Client: My target is a Neisseria addiction module toxin of the RelE/StbE family: MLPVEWKLAARLDLIEIIDYIAQENPQAAEKMKRLLDDTAERLGEMPYINRRGRVAGTREKIAHRNYIIVYRITSDKVEILNIVHSRKNYPD

My starting antibody Fv is: VH: QVQLVQSGAEVKKPGSSVKVSCKASGGSFSSESVSWVRQAPGQGLEYLGWIRPGRGFTKYNEKFKGRVTITADKSTSTAYMELSSLRSEDTAVYYCARGEETYLGKNPYFDYWGQGTMVTVSS VL: DVVMTQSPLSLPVTLGQPASISCRSSQSYEYFQGLSLIYWFQQRPGQSPRRLIYKLPVRDSGVPDRFSGSGSGTDFTLKISRVEAEDVGVYYCMQQKNGQSTFGQGTKLEIK

In silico complex, binder last:
Amino acid sequence: MLPVEWKLAARLDLIEIIDYIAQENPQAAEKMKRLLDDTAERLGEMPYINRRGRVAGTREKIAHRNYIIVYRITSDKVEILNIVHSRKNYPD
Amino acid sequence: QVQLVQSGAEVKKPGSSVKVSCKASGGSFSSESVSWVRQAPGQGLEYLGWIRPGRGFTKYNEKFKGRVTITADKSTSTAYMELSSLRSEDTAVYYCARGEETYLGKNPYFDYWGQGTMVTVSS
Amino acid sequence: DVVMTQSPLSLPVTLGQPASISCRSSQSYEYFQGLSLIYWFQQRPGQSPRRLIYKLPVRDSGVPDRFSGSGSGTDFTLKISRVEAEDVGVYYCMQQKNGQSTFGQGTKLEIK
Repeated sequence: MLPVEWKLAARLDLIEIIDYIAQENPQAAEKMKRLLDDTAERLGEMPYINRRGRVAGTREKIAHRNYIIVYRITSDKVEILNIVHSRKNYPD
Repeated sequence: QVQLVQSGAEVKKPGSSVKVSCKASGGSFSSESVSWVRQAPGQGLEYLGWIRPGRGFTKYNEKFKGRVTITADKSTSTAYMELSSLRSEDTAVYYCARGEETYLGKNPYFDYWGQGTMVTVSS
Repeated sequence: DVVMTQSPLSLPVTLGQPASISCRSSQSYEYFQGLSLIYWFQQRPGQSPRRLIYKLPVRDSGVPDRFSGSGSGTDFTLKISRVEAEDVGVYYCMQQKNGQSTFGQGTKLEIK
């Protein structure tokens, strides 16, 4: 099991998503925060199981119908790079 | 360039109402939020509430519950803040401020401010 | 409800010297792993406020690197490493939670 590290960009993505939801529904926001955090943390267990990402050297986990976790695997950890919206573009 | 242009200064009597406008340009009004903040002379900033024009959803500071109404007109890209039952302590500069609503925008609250509208409440 | 308390309320500073402004929240406030929905604004005399720090500690685009934000939990700080004449104005912290924005009282920075 590899340790999971959230890079700054991914942490910013998470709080933007959660704050956006919380403006209208704080309980739904807390549920989504737990889902995304738990899903990212479990990537350390089987980090190679998910498909390769659009950016070379990355992988993608569909954590929710609206959100994809973009990560990479190093020699000693899993790095969470971004959370992107599944229906919106992210850097090509 | 995003711009927020507010309506002109107003002088009002106690007990009346005021409606301040905030016209947005240079962005997508439907994918933004507009917040309202006031500043009494020599005092700090005080939050009033906000609206998402595309969704019509509003939220208000509990302190002003029942006295503040925030609306928007998407066809003119204009948000409005109406404050009723005016008192002398409502004398302030009223600001609108924008934030992008979209995840991809990454420009949350208060990234652009209007020029302010002075509202004076006096007998 | 949340109360944001700034100190000092008045801050006279010599040009070129550092300045530090504290902001305390009545409730612990951390959104995720050291990030908070804490913001800092500058209001120069006669102007509308300008955002300096969003989602502490991230500095806004175009803001000089002499400005920095730090803190977690209940205690947050804005630092100016070397005060310049253009830094005169009032500085506000703000907490964003569940669609509500709460400002501190403001700190007036002056050149002495």

Where does it sit?

Consultant: Every structure and effect described here is a computed prediction, not a measurement. Numbering runs sequentially along each chain; HC and LC mark the antibody's heavy and light chains, and unprefixed residues are the target's.

The site is mostly helical. LC CDR1 covers a largely hydrophobic patch including W6, R11, L14 and I15, while HC CDR2 meets Y20, Q23 and E24. Each candidate is built on the best so far, the working design, and compared with it.

Client: LC Y31 rests against I15, I18 and D19. Does the LC Y31I variant outperform the start?

Consultant: No, they are predicted to perform alike, so the start stays. Isoleucine loses D19 but keeps I15, I18 and a backbone hydrogen bond to K33, which may be enough.

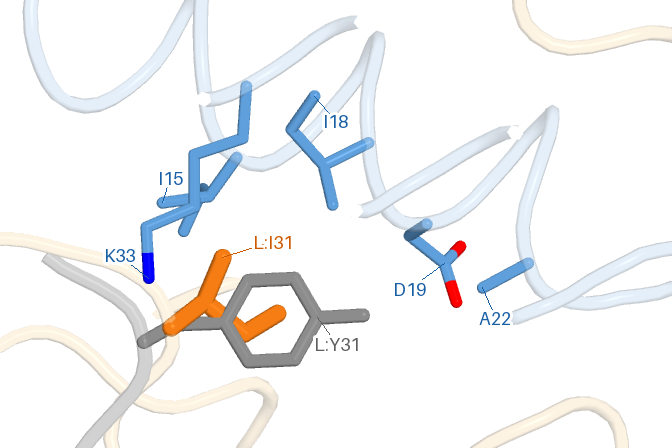
LC Y31I near I15, I18 and D19, with the old side chain gray, the new one orange and target residues blue. These views use one predicted model apiece and draw its polar contacts as dashes; the text follows the consensus of the predictions, so the two can differ.

Client: HC E101 grazes Y20, and LC P57 has no lasting contact. Is the binder improved by HC E101R with LC P57I?

Consultant: It appears so in the predictions, and this becomes the working design. HC R101 still only grazes Y20, while LC I57 reaches L8. That hydrophobic contact is a plausible cause, though neither replacement is isolated.

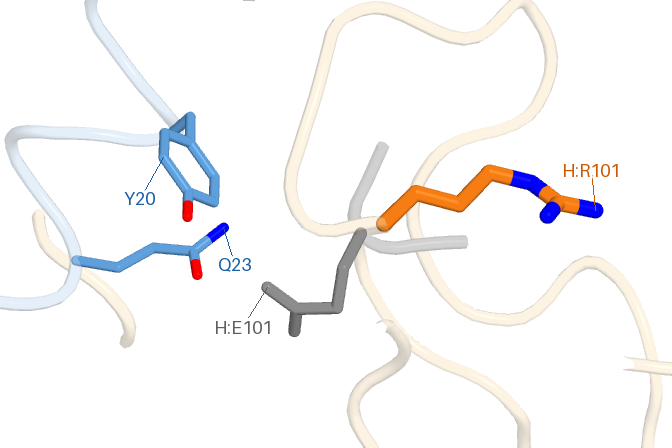
HC E101R beside Y20 and Q23.

Client: HC E100 touches Q23, and LC Y31 touches I15, I18 and D19. Briefly: HC E100D plus LC Y31F, and binding?

Consultant: No predicted effect, so neither is kept. The shorter aspartate lets go of Q23, while phenylalanine retains tyrosine's contacts, suggesting the hydroxyl is dispensable.

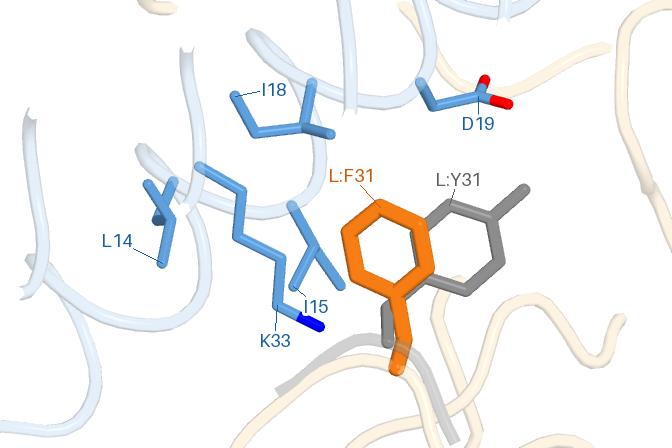
LC Y31F with I15, I18, D19 and K33.

Client: HC R101 skims Y20. Rank HC R101A against the working design: which binds more strongly?

Consultant: Neither; they look equivalent as modelled, and arginine stays. Alanine also skims Y20, so the long, positive side chain seems to add little.

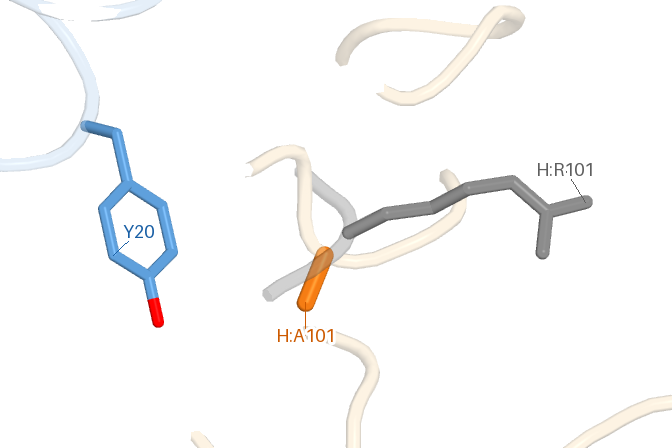
HC R101A next to Y20.

Client: HC R55 forms a salt bridge with E24, and HC Y103 leans on K88. Does a candidate with HC R55H and HC Y103H outperform the working design?

Consultant: No, their computed binding is alike, and both replacements are dropped. HC H55 hydrogen-bonds to E24, perhaps standing in for the salt bridge. HC H103 just brushes H85, and HC L104 picks up D13.

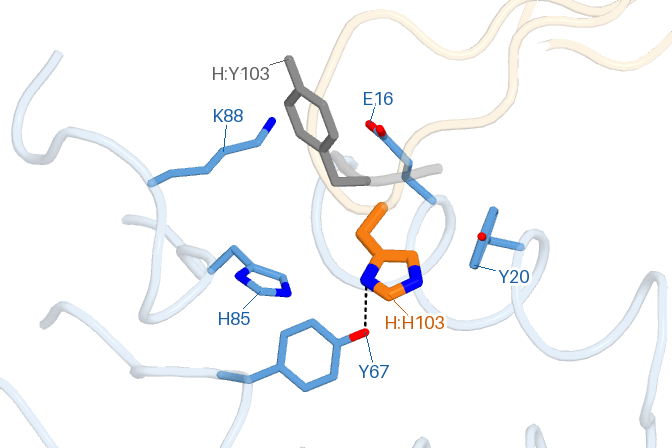
HC Y103H among E16, Y20, H85 and K88.

Client: Is the binder improved by HC Y103F alone, at that same K88 contact?

Consultant: It appears not; predicted binding is unchanged, so tyrosine stays. The ring lies against H85 instead, possibly an even trade.

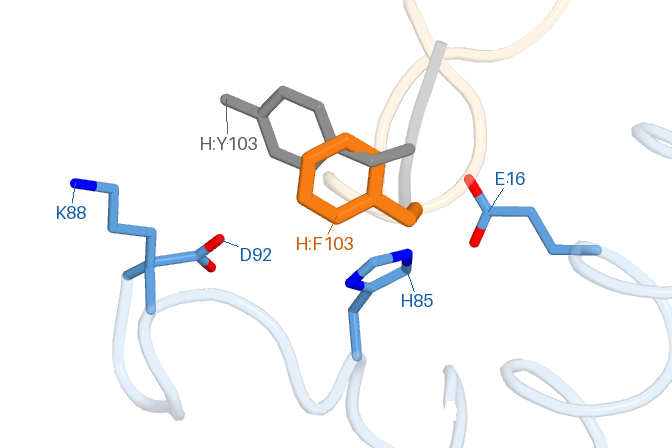
HC Y103F with E16, H85, K88 and D92.

Client: LC K55 touches L12 and I15 and pairs with E16, while LC I57 touches L8. Briefly: LC K55R plus LC I57L?

Consultant: They impair predicted binding and are discarded. LC R55 keeps lysine's partners, salt bridge included, and LC L57 still meets L8, so the contacts don't explain the decline.

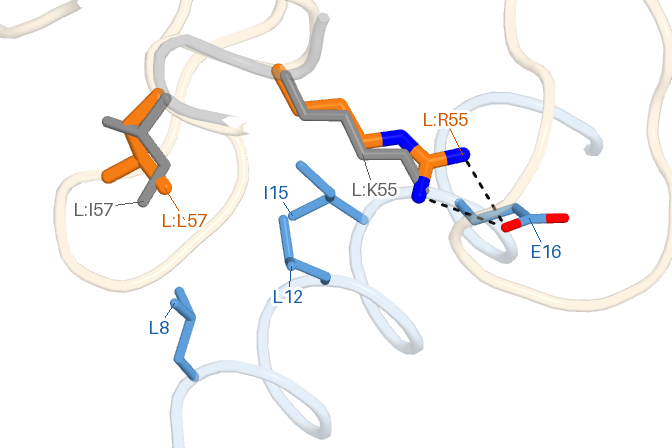
LC K55R and LC I57L facing L8, L12, I15 and E16.

Client: HC R101 grazes Y20, and LC N98 sits against P26. How does HC R101Y with LC N98Y rank?

Consultant: The working design is predicted to bind more strongly. HC Y101 hardly reaches K88, while LC Y98 meets A22 and makes a backbone hydrogen bond to D19. The antibody shifts, and HC Y109 and LC Y31 both lose D19, so accommodating the rings may cost more than it gains.

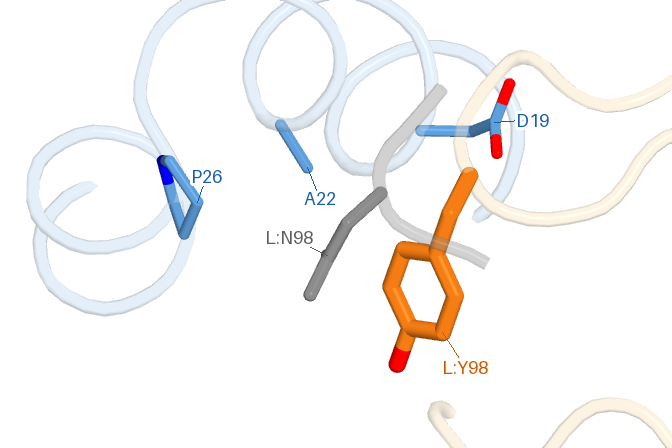
LC N98Y near D19, A22 and P26.

Client: LC V58 contacts L12, and LC G99 lightly touches A22 and Q23. Does LC V58L with LC G99N outperform the working design?

Consultant: No, it is expected to underperform. LC N99 settles against Q23, but LC L58 loses L12, and HC K59 loses its hydrogen bond to the Q23 backbone. Either larger side chain could be a poor fit.

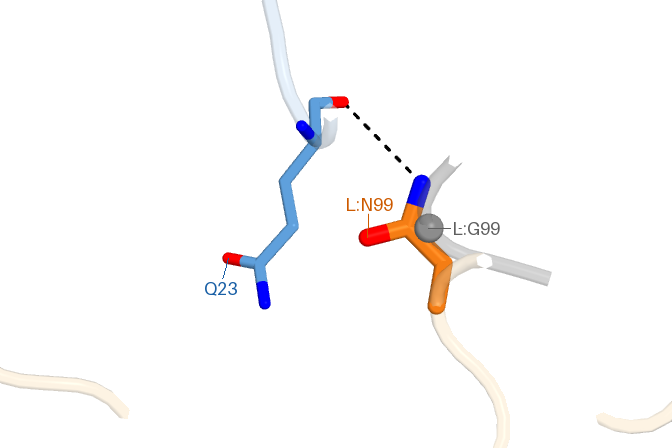
LC G99N beside Q23.

Client: HC R52 lies on Y20, hydrogen-bonds to Q23 and forms a salt bridge with E24; LC G99 skims A22 and Q23. Is the binder improved by HC R52F with LC G99Q?

Consultant: It appears not; predicted binding worsens greatly, and neither is kept. HC F52 touches only E24, LC Q99 meets Q23, and the antibody moves, again breaking the HC K59 hydrogen bond. Lost polar pairing, crowding near Q23, or both may be responsible.

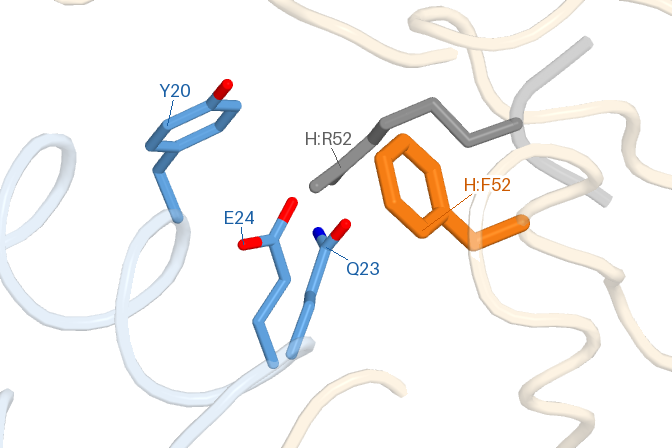
HC R52F with Y20, Q23 and E24.

Client: LC L35 contacts L8, R11, L12 and I15, and HC R52 has those three partners, Y20, Q23 and E24. Briefly: HC R52N plus LC L35V?

Consultant: No computed effect, so the working design stands. LC V35 loses only L8, but HC N52 has no stable contact at all. That suggests losing arginine's contacts does not alone explain the previous candidate's fall.

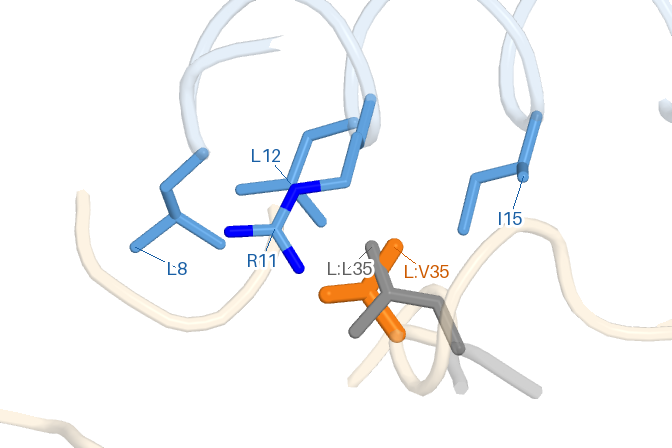
LC L35V against L8, R11, L12 and I15.

Client: LC Y31 still touches I15, I18 and D19. Rank LC Y31I against the present working design.

Consultant: The variant appears stronger in the predictions and is carried forward. Isoleucine again keeps I15, I18 and the backbone bond to K33, while HC L104 gains I83. The local contacts don't explain why it helps now; its value may depend on the replacements already adopted.

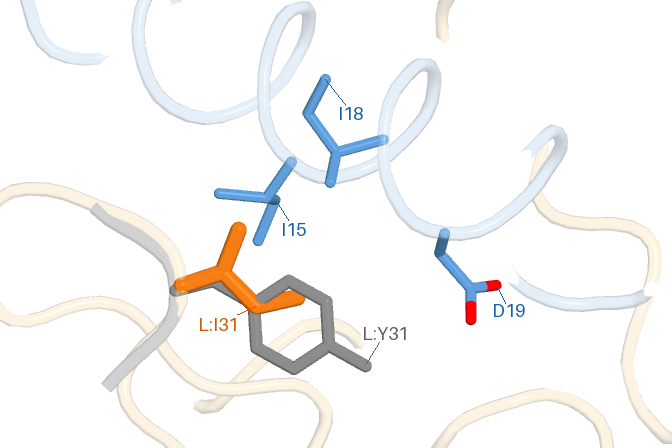
LC Y31I alongside I15, I18 and D19.

Client: HC K106 just brushes E16, and LC Y29 has no consistent contact. Does HC K106R with LC Y29L outperform the working design?

Consultant: Yes, it is predicted to, and both are adopted. HC R106 reaches P91 in the target's terminal loop, LC L29 stays off the target, and LC Q96 gains a hydrogen bond to D19. Arginine's reach or an indirect adjustment of the light chain could account for it.

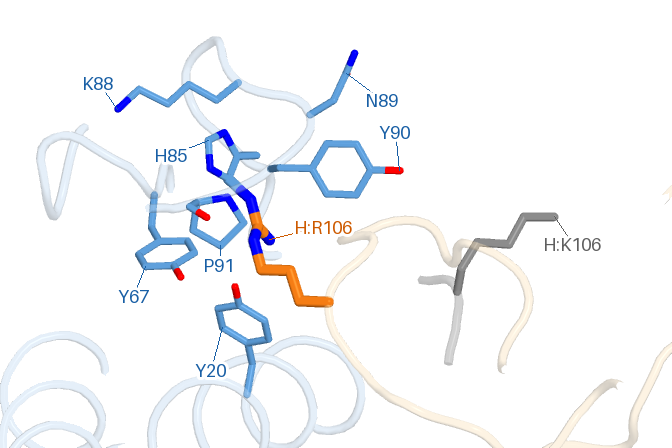
HC K106R near H85, K88, Y90 and P91, with the old binder laid onto the new pose.

Client: HC R101 now grazes Y90. LC Q33 touches W6 and R11, with a backbone hydrogen bond to R11. Is the binder improved by HC R101Y with LC Q33D?

Consultant: It appears not; modelled binding worsens, so both are dropped. LC D33 gains a salt bridge with R11 but gives up W6 and the backbone bond, perhaps a poor exchange. HC Y101 has no settled contact, yet it features in two weaker candidates and may share the blame.

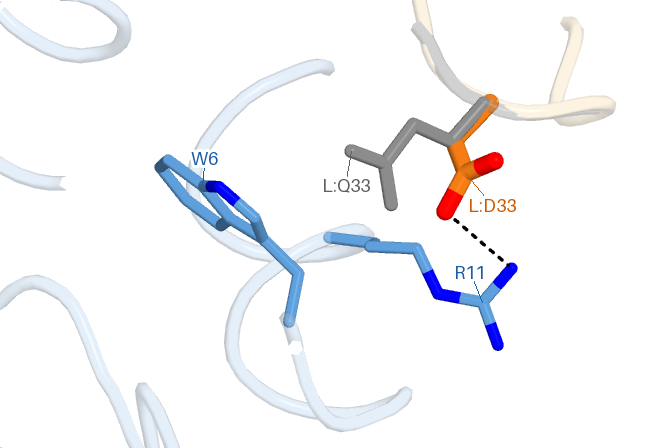
LC Q33D beside W6 and R11.

Client: LC F32 nestles among W6, R11, L14 and D37. Briefly: LC F32L and binding?

Consultant: It severely impairs predicted binding, so phenylalanine stays. Leucine keeps only R11 and L14. Its neighbours suffer too: LC I31 loses I18 and its bond to K33, and LC Q33 loses W6. The ring probably seats this whole stretch of loop.

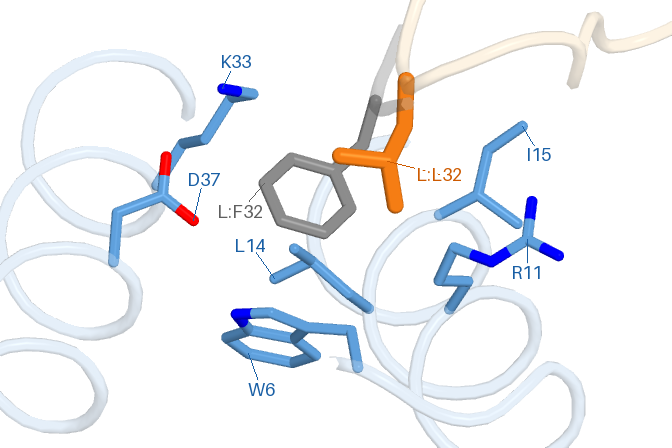
LC F32L among W6, R11, L14 and D37.

Client: HC N107 makes no persistent contact. How does HC N107T rank against the working design?

Consultant: They look equivalent in the predictions, and asparagine stays. Threonine also remains clear of the target. LC Q96 loses its bond to D19, apparently at little cost.

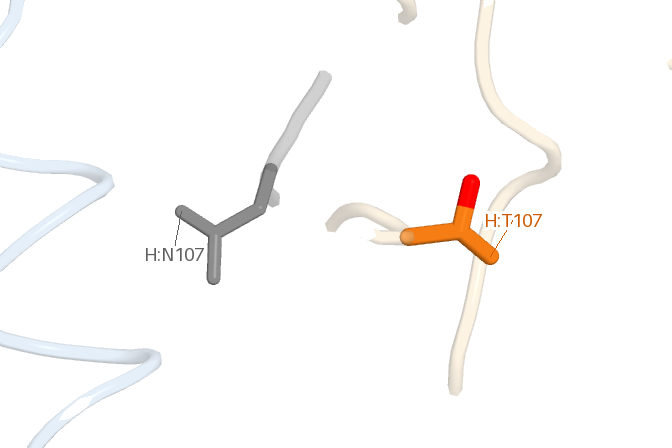
HC N107T, with the old binder laid onto the new pose and no target residue close enough to draw.

Client: Which design comes out best overall?

Consultant: The one carrying HC E101R, HC K106R, LC Y29L, LC Y31I and LC P57I. Its modelled interface is confident, and it is predicted to bind far better than the start: VH: QVQLVQSGAEVKKPGSSVKVSCKASGGSFSSESVSWVRQAPGQGLEYLGWIRPGRGFTKYNEKFKGRVTITADKSTSTAYMELSSLRSEDTAVYYCARGERTYLGRNPYFDYWGQGTMVTVSS VL: DVVMTQSPLSLPVTLGQPASISCRSSQSLEIFQGLSLIYWFQQRPGQSPRRLIYKLIVRDSGVPDRFSGSGSGTDFTLKISRVEAEDVGVYYCMQQKNGQSTFGQGTKLEIK

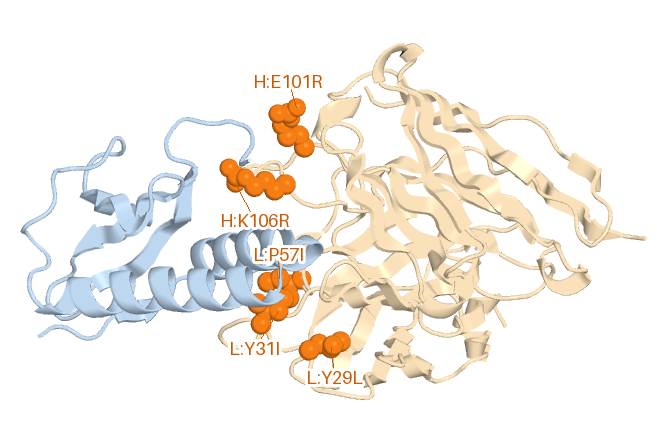
The final complex, with the target pale blue, the binder pale orange and side chains that differ from the start as orange spheres.

Client: So what does this target want from a binder?

Consultant: The predictions favor hydrophobic coverage from W6 to I18, most clearly by the aromatic ring of LC F32. Around it they favor isoleucine at LC 31, glutamine at LC 33 and aliphatic side chains at LC 35, 57 and 58, with LC K55 pairing with E16. Shape seems to matter, since even conservative replacements can lower predicted binding.

On the heavy chain, HC R52, HC R55 and HC K59 offer hydrogen-bond donors and positive charge to Q23 and E24, though each arginine can give way to a smaller polar residue in the pairs tried. HC R106 extends the interface to P91, but like LC I57 it shares its credit with another replacement.

Above all, the predictions argue against trading LC F32 for leucine. Less certainly, because these come in pairs, they disfavor larger residues at LC 58, 98 and 99, aromatic rings at HC 52 and 101, and aspartate at LC 33.